Our target was an N-acetyltransferase from Halobacteria. The site spread across its helices, strands and loops, mixing acidic patches with aromatic side chains and a few positive charges.

The target's sequence: MELAVREAVAGDAHDVRDVHLTSIEGLAGQAYTDEQIRAWAHDRDPEQYPIDSEKTVFLVAEHDEEIVGFGWMKPNADDYFRADIDGEITAIYVHPTVARNGIGTRIYDELEARAVRAGITSLGLWASLNAVPFYQAQGYARVTDHVHEYHGKTLTLVEMKNRSVR

The starting design, a helical minibinder of 65 residues: GLEEIAAKMQSIIEEIRKLYKEKGADQELIRFLYYQLGYLFKNYPISPELKDDAQDVFALQDRNF

Every structure and binding outcome here came from prediction, and nothing was measured.

At the start, the binder's third helix made most of the contact, running from the target's Q48 to K55 stretch toward its K74 and Y80. The binder's tail continued toward the target's W40 and W126. Each step mutated the running best, which was initially this design.

We began with Q to F at position 55 and N to P at position 64. The glutamine had hydrogen-bonded to the backbone of the target's E47 and Y49, and the asparagine to its W40 and Y93. Predicted binding stayed about the same, so neither mutation was kept. The phenylalanine lay along the target's Q48 to P50 and S53, and the proline against its W126 and L157. Packing may have offset the lost hydrogen bonds.

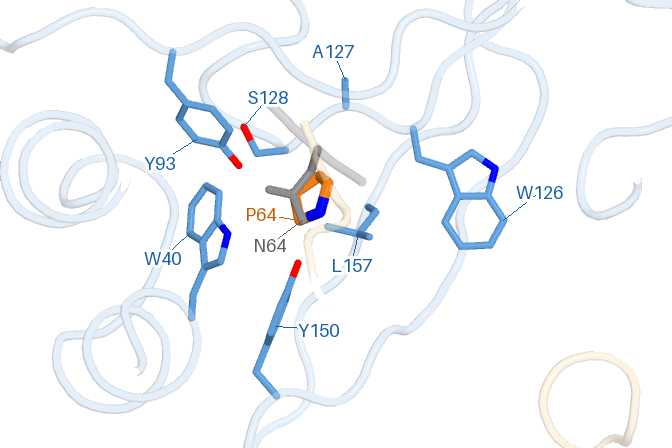
N to P at position 64, with the old side chain gray, the new one orange, and target residues including W40, W126 and L157 blue. The close-ups each come from a single predicted structure, whose polar contacts are dashed; the text follows the consensus of the predictions, so the two can differ.

Step two combined K to M at position 21, F to A at position 41 and D to V at position 62. The lysine and aspartate had formed salt bridges with the target's D79 and R44, while the phenylalanine touched its E47 and Q48. Predicted binding was far weaker, and the binder could not be placed reliably. Losing those charge pairs may have contributed.

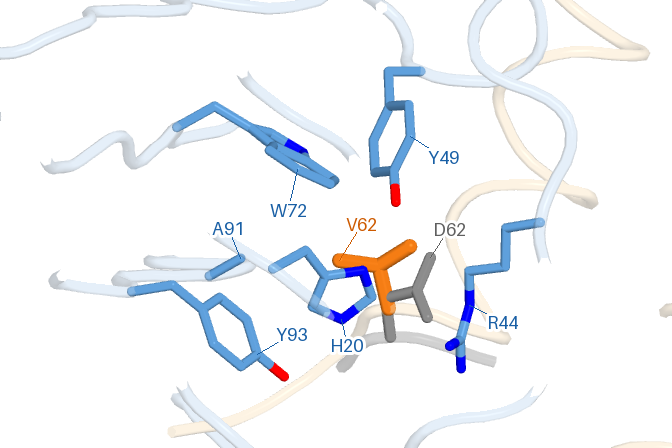
D to V at position 62, with the target's H20, R44 and Y49.

Next came P to Q at position 48 and Q to F at position 55. The proline had no lasting partner, and the glutamine had bonded to the target's backbone. Predicted binding grew stronger, making this the running best. The binder's new Q48 hydrogen-bonded to the backbone of the target's D52 and touched its E54, while the ring covered the target's Q48, Y49, P50, D52 and S53. Since phenylalanine had brought no net gain in step one, the two mutations may have worked together on this loop.

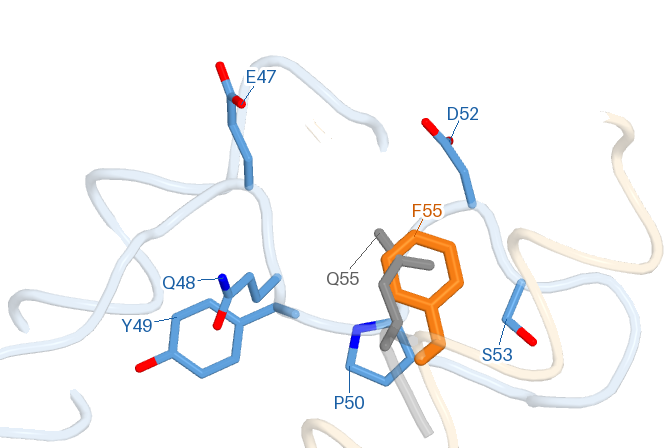
Q to F at position 55, with the target's E47 to P50, D52 and S53.

On that new background, step four tried K to S at position 42, Q to M at position 48 and F to Y at position 65. The old residues had met the target's D45, its D52 backbone, and its W40 and Y93, respectively. The result was much weaker predicted binding, with no dependable pose. Serine lacks lysine's charge and methionine lacks glutamine's amide, so lost polar contacts were a plausible cause.

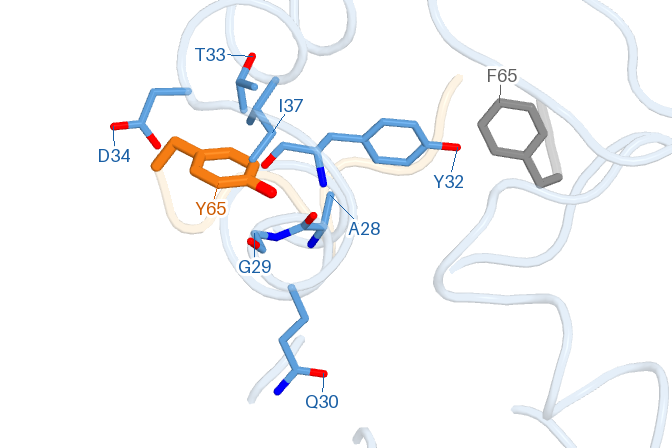
F to Y at position 65, overlaid on the earlier pose, with the target's Q30, Y32 and I37.

Step five made Y to V at position 20, Q to P at position 48 and F to Q at position 55. The tyrosine had rested on the target's Y80, and the others along its Q48 to E54 stretch. Predicted binding weakened. Valine still reached Y80 and glutamine recovered its backbone bonds, but proline found no steady partner. Undoing the earlier pair probably loosened the hold on that loop.

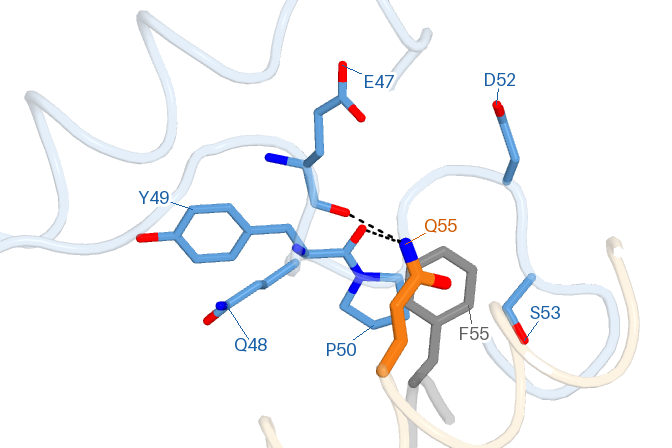
F to Q at position 55, with the target's E47, Y49 and P50.

Then came K to Y at position 42, F to N at position 55 and R to L at position 63. The lysine had paired with the target's D45, the ring had covered its P50 region, and the arginine had bridged to its E88 while lying on W126. Binding was predicted to be far weaker. No trustworthy pose emerged, perhaps because widely separated contacts were disturbed together.

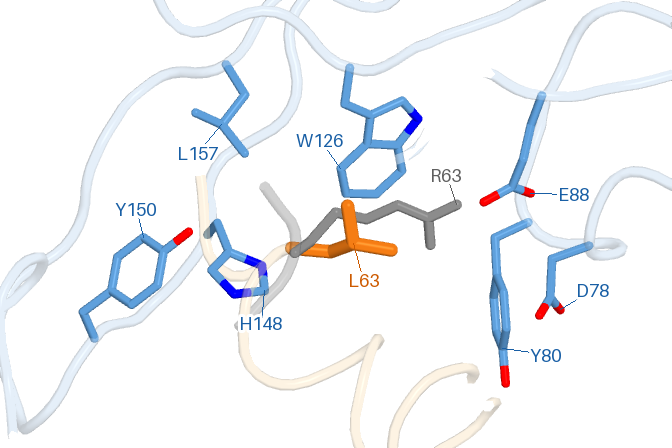
R to L at position 63, overlaid on the earlier pose, with the target's D78, E88 and W126.

Step seven introduced Y to R at position 20, L to E at position 60 and F to R at position 65. Tyrosine and leucine had both touched the target's Y80, and phenylalanine its W40 and Y93. This gave weaker predicted binding. The binder's R20 only grazed the target, its R65 made a backbone hydrogen bond with the target's W126, and its E60 sat near the target's D78. Repulsion between those acids was one possible cost.

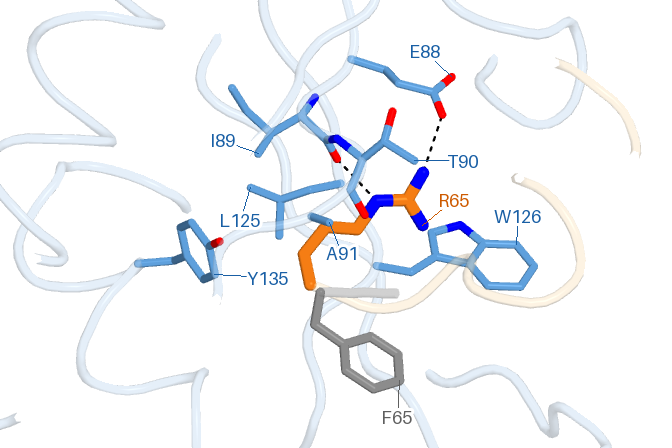
F to R at position 65, with the target's T90, A91 and W126.

In step eight, the mutations were R to H at position 17, D to Y at position 52 and F to L at position 65. The arginine had paired with the target's D78, the aspartate had hydrogen-bonded to its S53 and E54 backbone, and the ring had met its W40 and Y93. Predicted binding became much weaker, leaving the pose uncertain. A bulky tyrosine may have fitted poorly where a short acid had nestled.

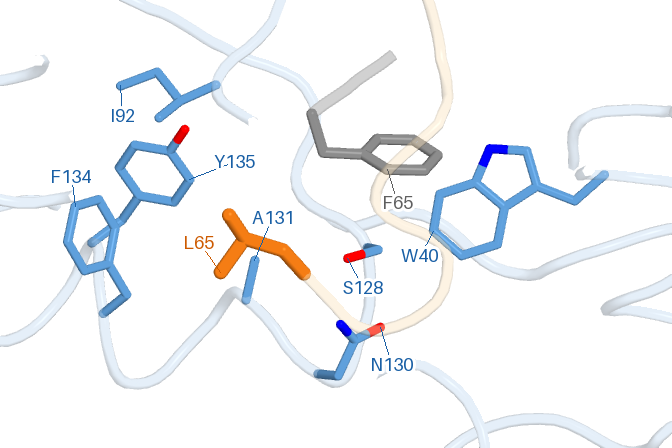
F to L at position 65, overlaid on the earlier pose, with the target's W40, I92 and A131.

Step nine brought Y to L at position 20, F to A at position 55 and A to M at position 59. The aromatics had packed against the target's Y80 and P50 region, while the alanine just brushed its W72 and T90. Far weaker predicted binding followed, without a reliable placement. Removing the ring at 55 may have left a gap, and methionine may have been crowded.

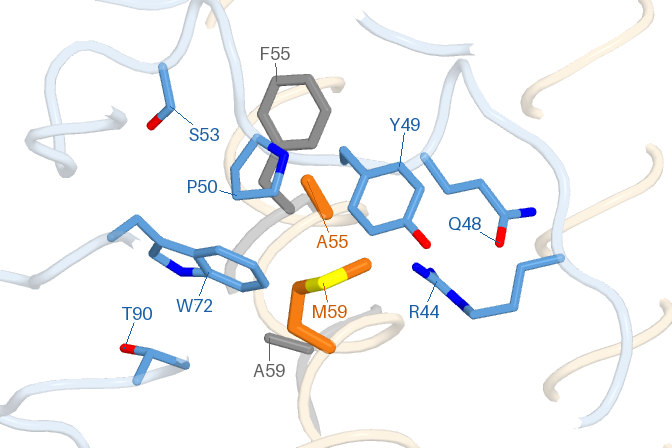
F to A at position 55 and A to M at position 59, with the target's P50, W72 and T90.

Step ten paired L to R at position 60 with F to H at position 65, replacing residues that had touched the target's Y80 and its W40 and Y93. Predicted binding came out weaker. The arginine formed a salt bridge with the target's D78, which the binder's R17 no longer did, and histidine met the target's I92 and Y93. The smaller, more polar ring may have suited those hydrophobic neighbours less well.

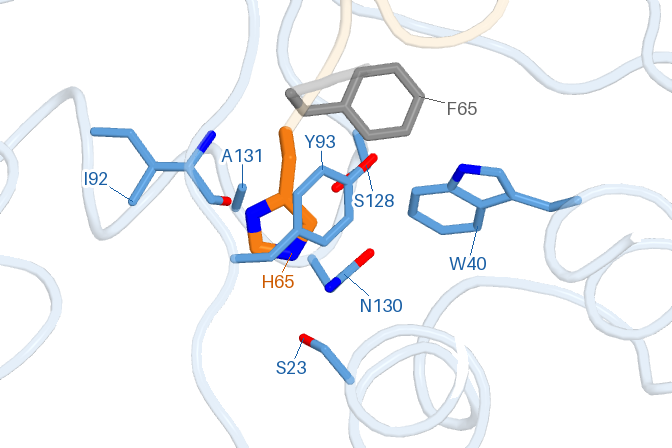
F to H at position 65, with the target's W40, I92 and Y93.

Next were I to L at position 46 and N to P at position 64. The isoleucine had no steady target contact, and the asparagine had hydrogen-bonded to the target's Y93. Predicted binding was essentially unchanged, and the running best stood. Leucine likewise found no partner, while proline settled against the target's H148 and L157, possibly an even trade for the hydrogen bond.

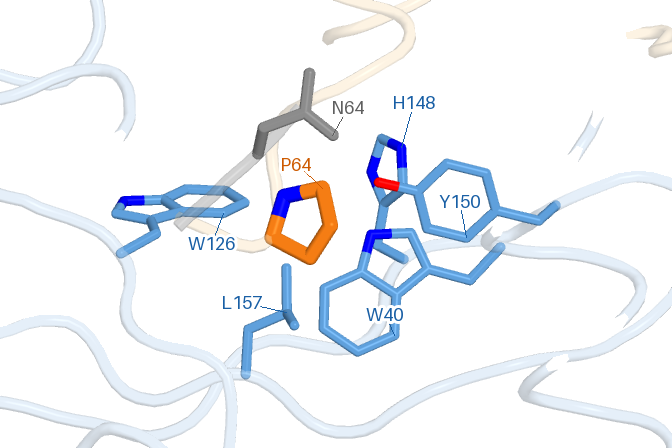
N to P at position 64, with the old binder overlaid on the new pose and the target's H148 and L157.

Step twelve made Q to R at position 27 and N to S at position 64, whose original residues had contacted the target's E149 and Y93. There was little change in predicted binding, and neither was carried forward. Arginine added a salt bridge to E149, and serine touched the target's W126. The contacts did not explain why the extra charge pair brought no net gain.

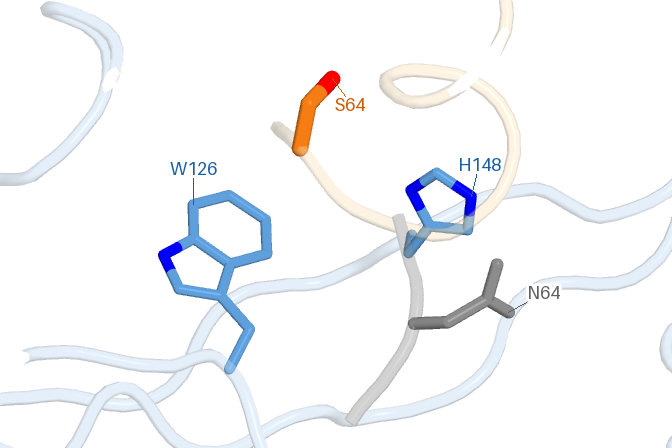
N to S at position 64, with the old binder overlaid on the new pose and the target's W126 and H148.

Step thirteen combined K to R at position 21, F to L at position 58 and N to Y at position 64. The old residues had met the target's D79 and Y80, its Q48, and its Y93, respectively. Predicted binding was far weaker. The D79 and Q48 contacts survived, and tyrosine packed against the target's W126, A127 and L157, with a backbone bond to T90. Its bulk may have displaced the tail, but the contacts gave no clear reason for so large a loss.

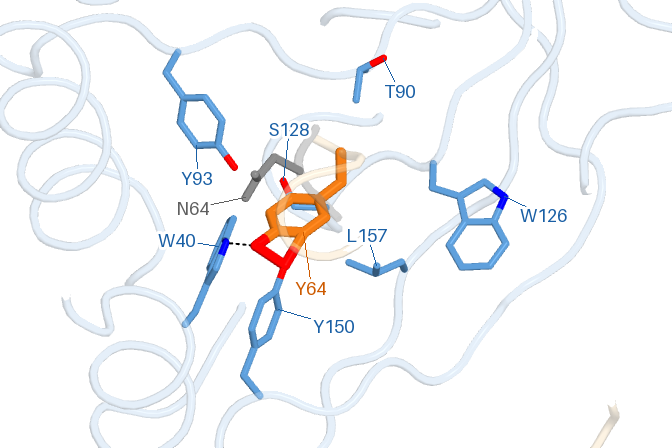
N to Y at position 64, with the target's T90, W126 and L157.

Then came I to L at position 46, which lacked a steady partner, and F to Q at position 55, where the ring had covered the target's P50 region. Binding weakened in the prediction. Glutamine bonded to the target's E47 and Y49 backbone, but the binder's Q48 lost its bond to the target's D52. Because the same leucine had appeared harmless in step eleven, losing the ring was the likelier cause.

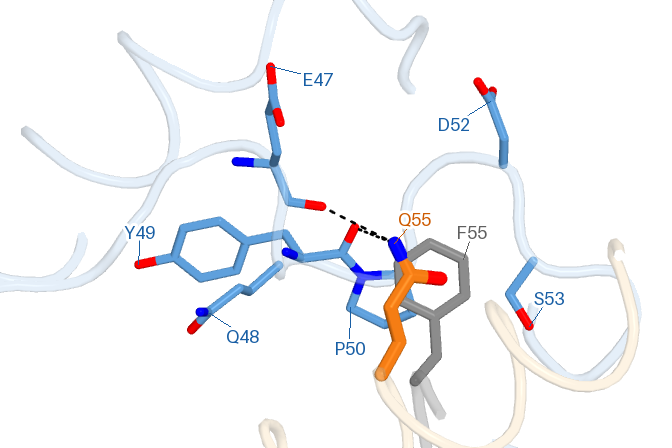
F to Q at position 55, with the target's E47, Y49 and D52.

Step fifteen tried R to S at position 17 and R to L at position 63. These arginines had formed salt bridges with the target's D78 and E88. Predicted binding turned much weaker, and no pose could be trusted. Both variants with leucine at 63 had now fared this way, suggesting a role for that arginine, although it was never changed alone.

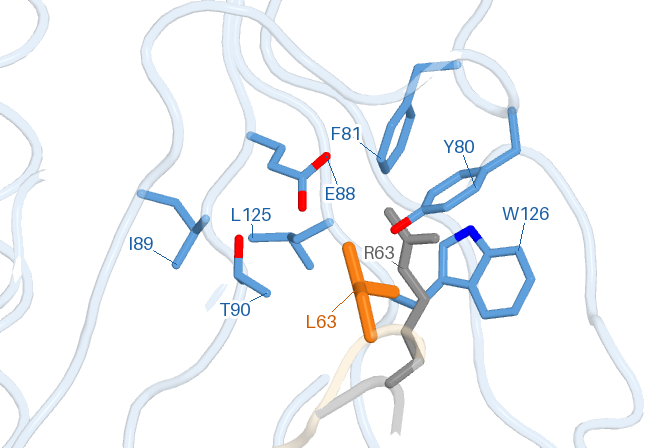
R to L at position 63, with the target's Y80, E88 and W126.

In step sixteen, Y to V at position 20 accompanied D to K at position 52. The tyrosine had touched the target's Y80, and the aspartate its S53, E54 and K55. The prediction was for far weaker binding, with the placement unresolved. Valine had been compatible with a pose in step five, so suspicion fell on the lysine, which could have disrupted the hydrogen bonds and repelled the target's K55.

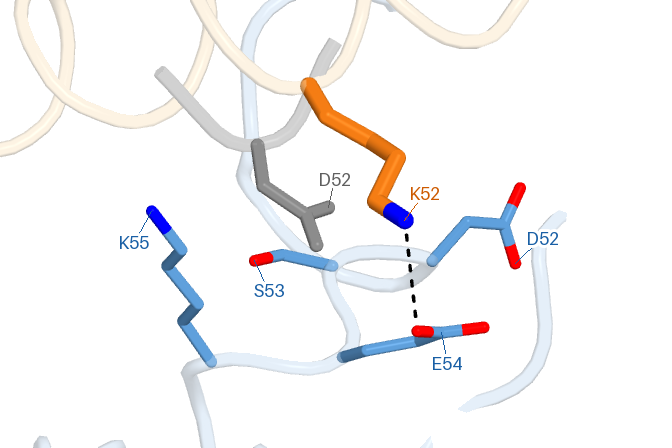
D to K at position 52, with the target's D52 to K55.

Step seventeen made F to L at position 55 and D to E at position 56. The ring had covered the target's P50 region, and the aspartate had bridged to its K55 and K74. Predicted binding was weaker. Glutamate kept those salt bridges, but leucine missed the target's Y49 and D52, suggesting that a smaller hydrophobic side chain could not replace the ring's broad face.

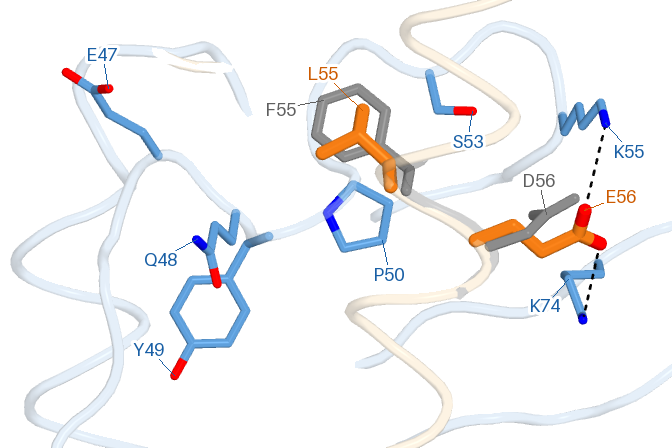
F to L at position 55 and D to E at position 56, with the target's Y49, P50, K55 and K74.

Next came R to Y at position 17, Y to F at position 20 and K to R at position 42. Their predecessors had contacted the target's D78, Y80 and D45. Weaker binding was predicted, in a different pose. Tyrosine had no steady partner, phenylalanine skimmed the target's G29, Q30 and Y32, and arginine lay against its Q136 and G139. With the binder repositioned, no single mutation could be blamed.

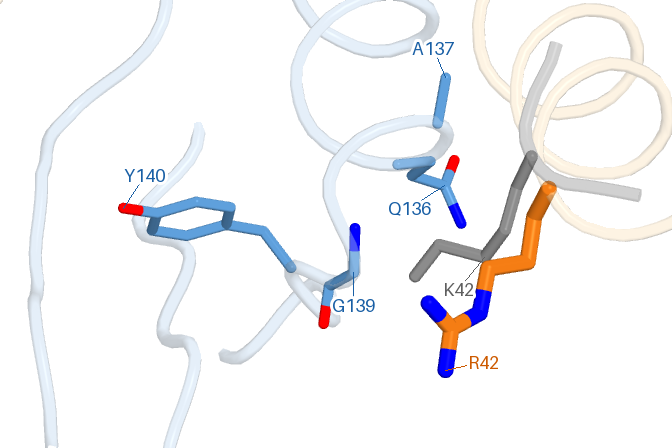
K to R at position 42, with the old binder overlaid on the new pose and the target's Q136 and G139.

Step nineteen combined Y to R at position 20, L to R at position 60 and N to P at position 64. Tyrosine and leucine had rested on the target's Y80, and asparagine had bonded to its Y93. Predicted binding strengthened, and this became the running best. The binder's R20 only brushed the target's H148, but its R60 bridged to the target's D78 and D79, despite nearby K74. Proline packed against the target's W126, H146 and L157, and the binder's Q61 and D62 gained hydrogen bonds to the target's H148 and Y150. Each mutation had appeared before without a gain, so the benefit probably depended on context, perhaps charge pairing combined with a stiffer tail that retained F65.

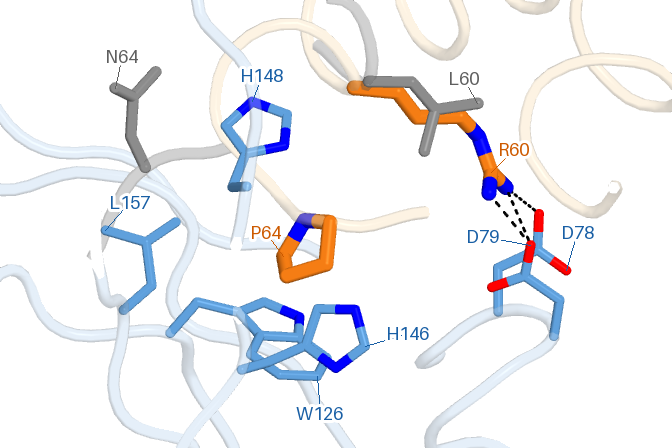
N to P at position 64 and L to R at position 60, with the old binder overlaid on the new pose and the target's D78, D79, W126 and H146.

That design was the best overall, with far stronger predicted binding than the start. It carried Q48 and F55 from step three, plus R20, R60 and P64.

Its sequence: GLEEIAAKMQSIIEEIRKLRKEKGADQELIRFLYYQLGYLFKNYPISQELKDDAFDVFARQDRPF

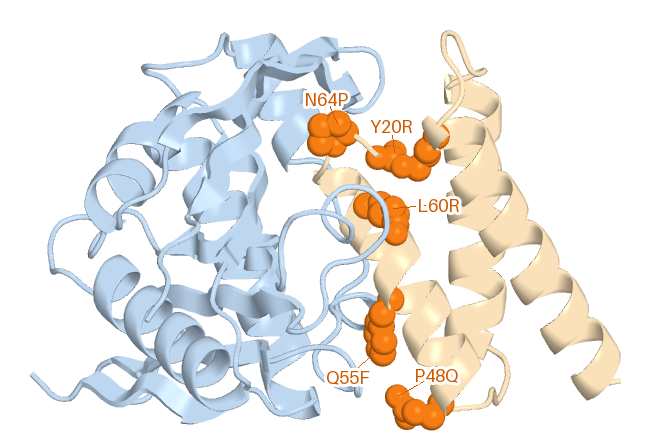
The final complex, with the target pale blue, the binder pale orange, and side chains that differ from the start as orange spheres.

So what did this target want? The predictions favored an interface carried by the binder's third helix and tail. Against the target's Q48 to K55 stretch, they favored a hydrogen-bonding glutamine at 48, a short acid at 52 and a broad aromatic ring at 55. Further along, they favored complementary charges: acids at 56 and 62 facing the target's K74 and R44, and arginines at 60 and 63 facing its D78, D79 and E88. Around the target's W126, the preferred tail had a compact proline at 64 and phenylalanine at 65.

The predictions disfavored variants with tyrosine or lysine at 52, no ring at 55, an acid at 60, leucine at 63, tyrosine at 64, or any tested replacement at 65. Because mutations always came in groups, these preferences were best supported as a combination: polar bonds and a ring on the target's loop, matched charges along the helix, and a closely packed tail.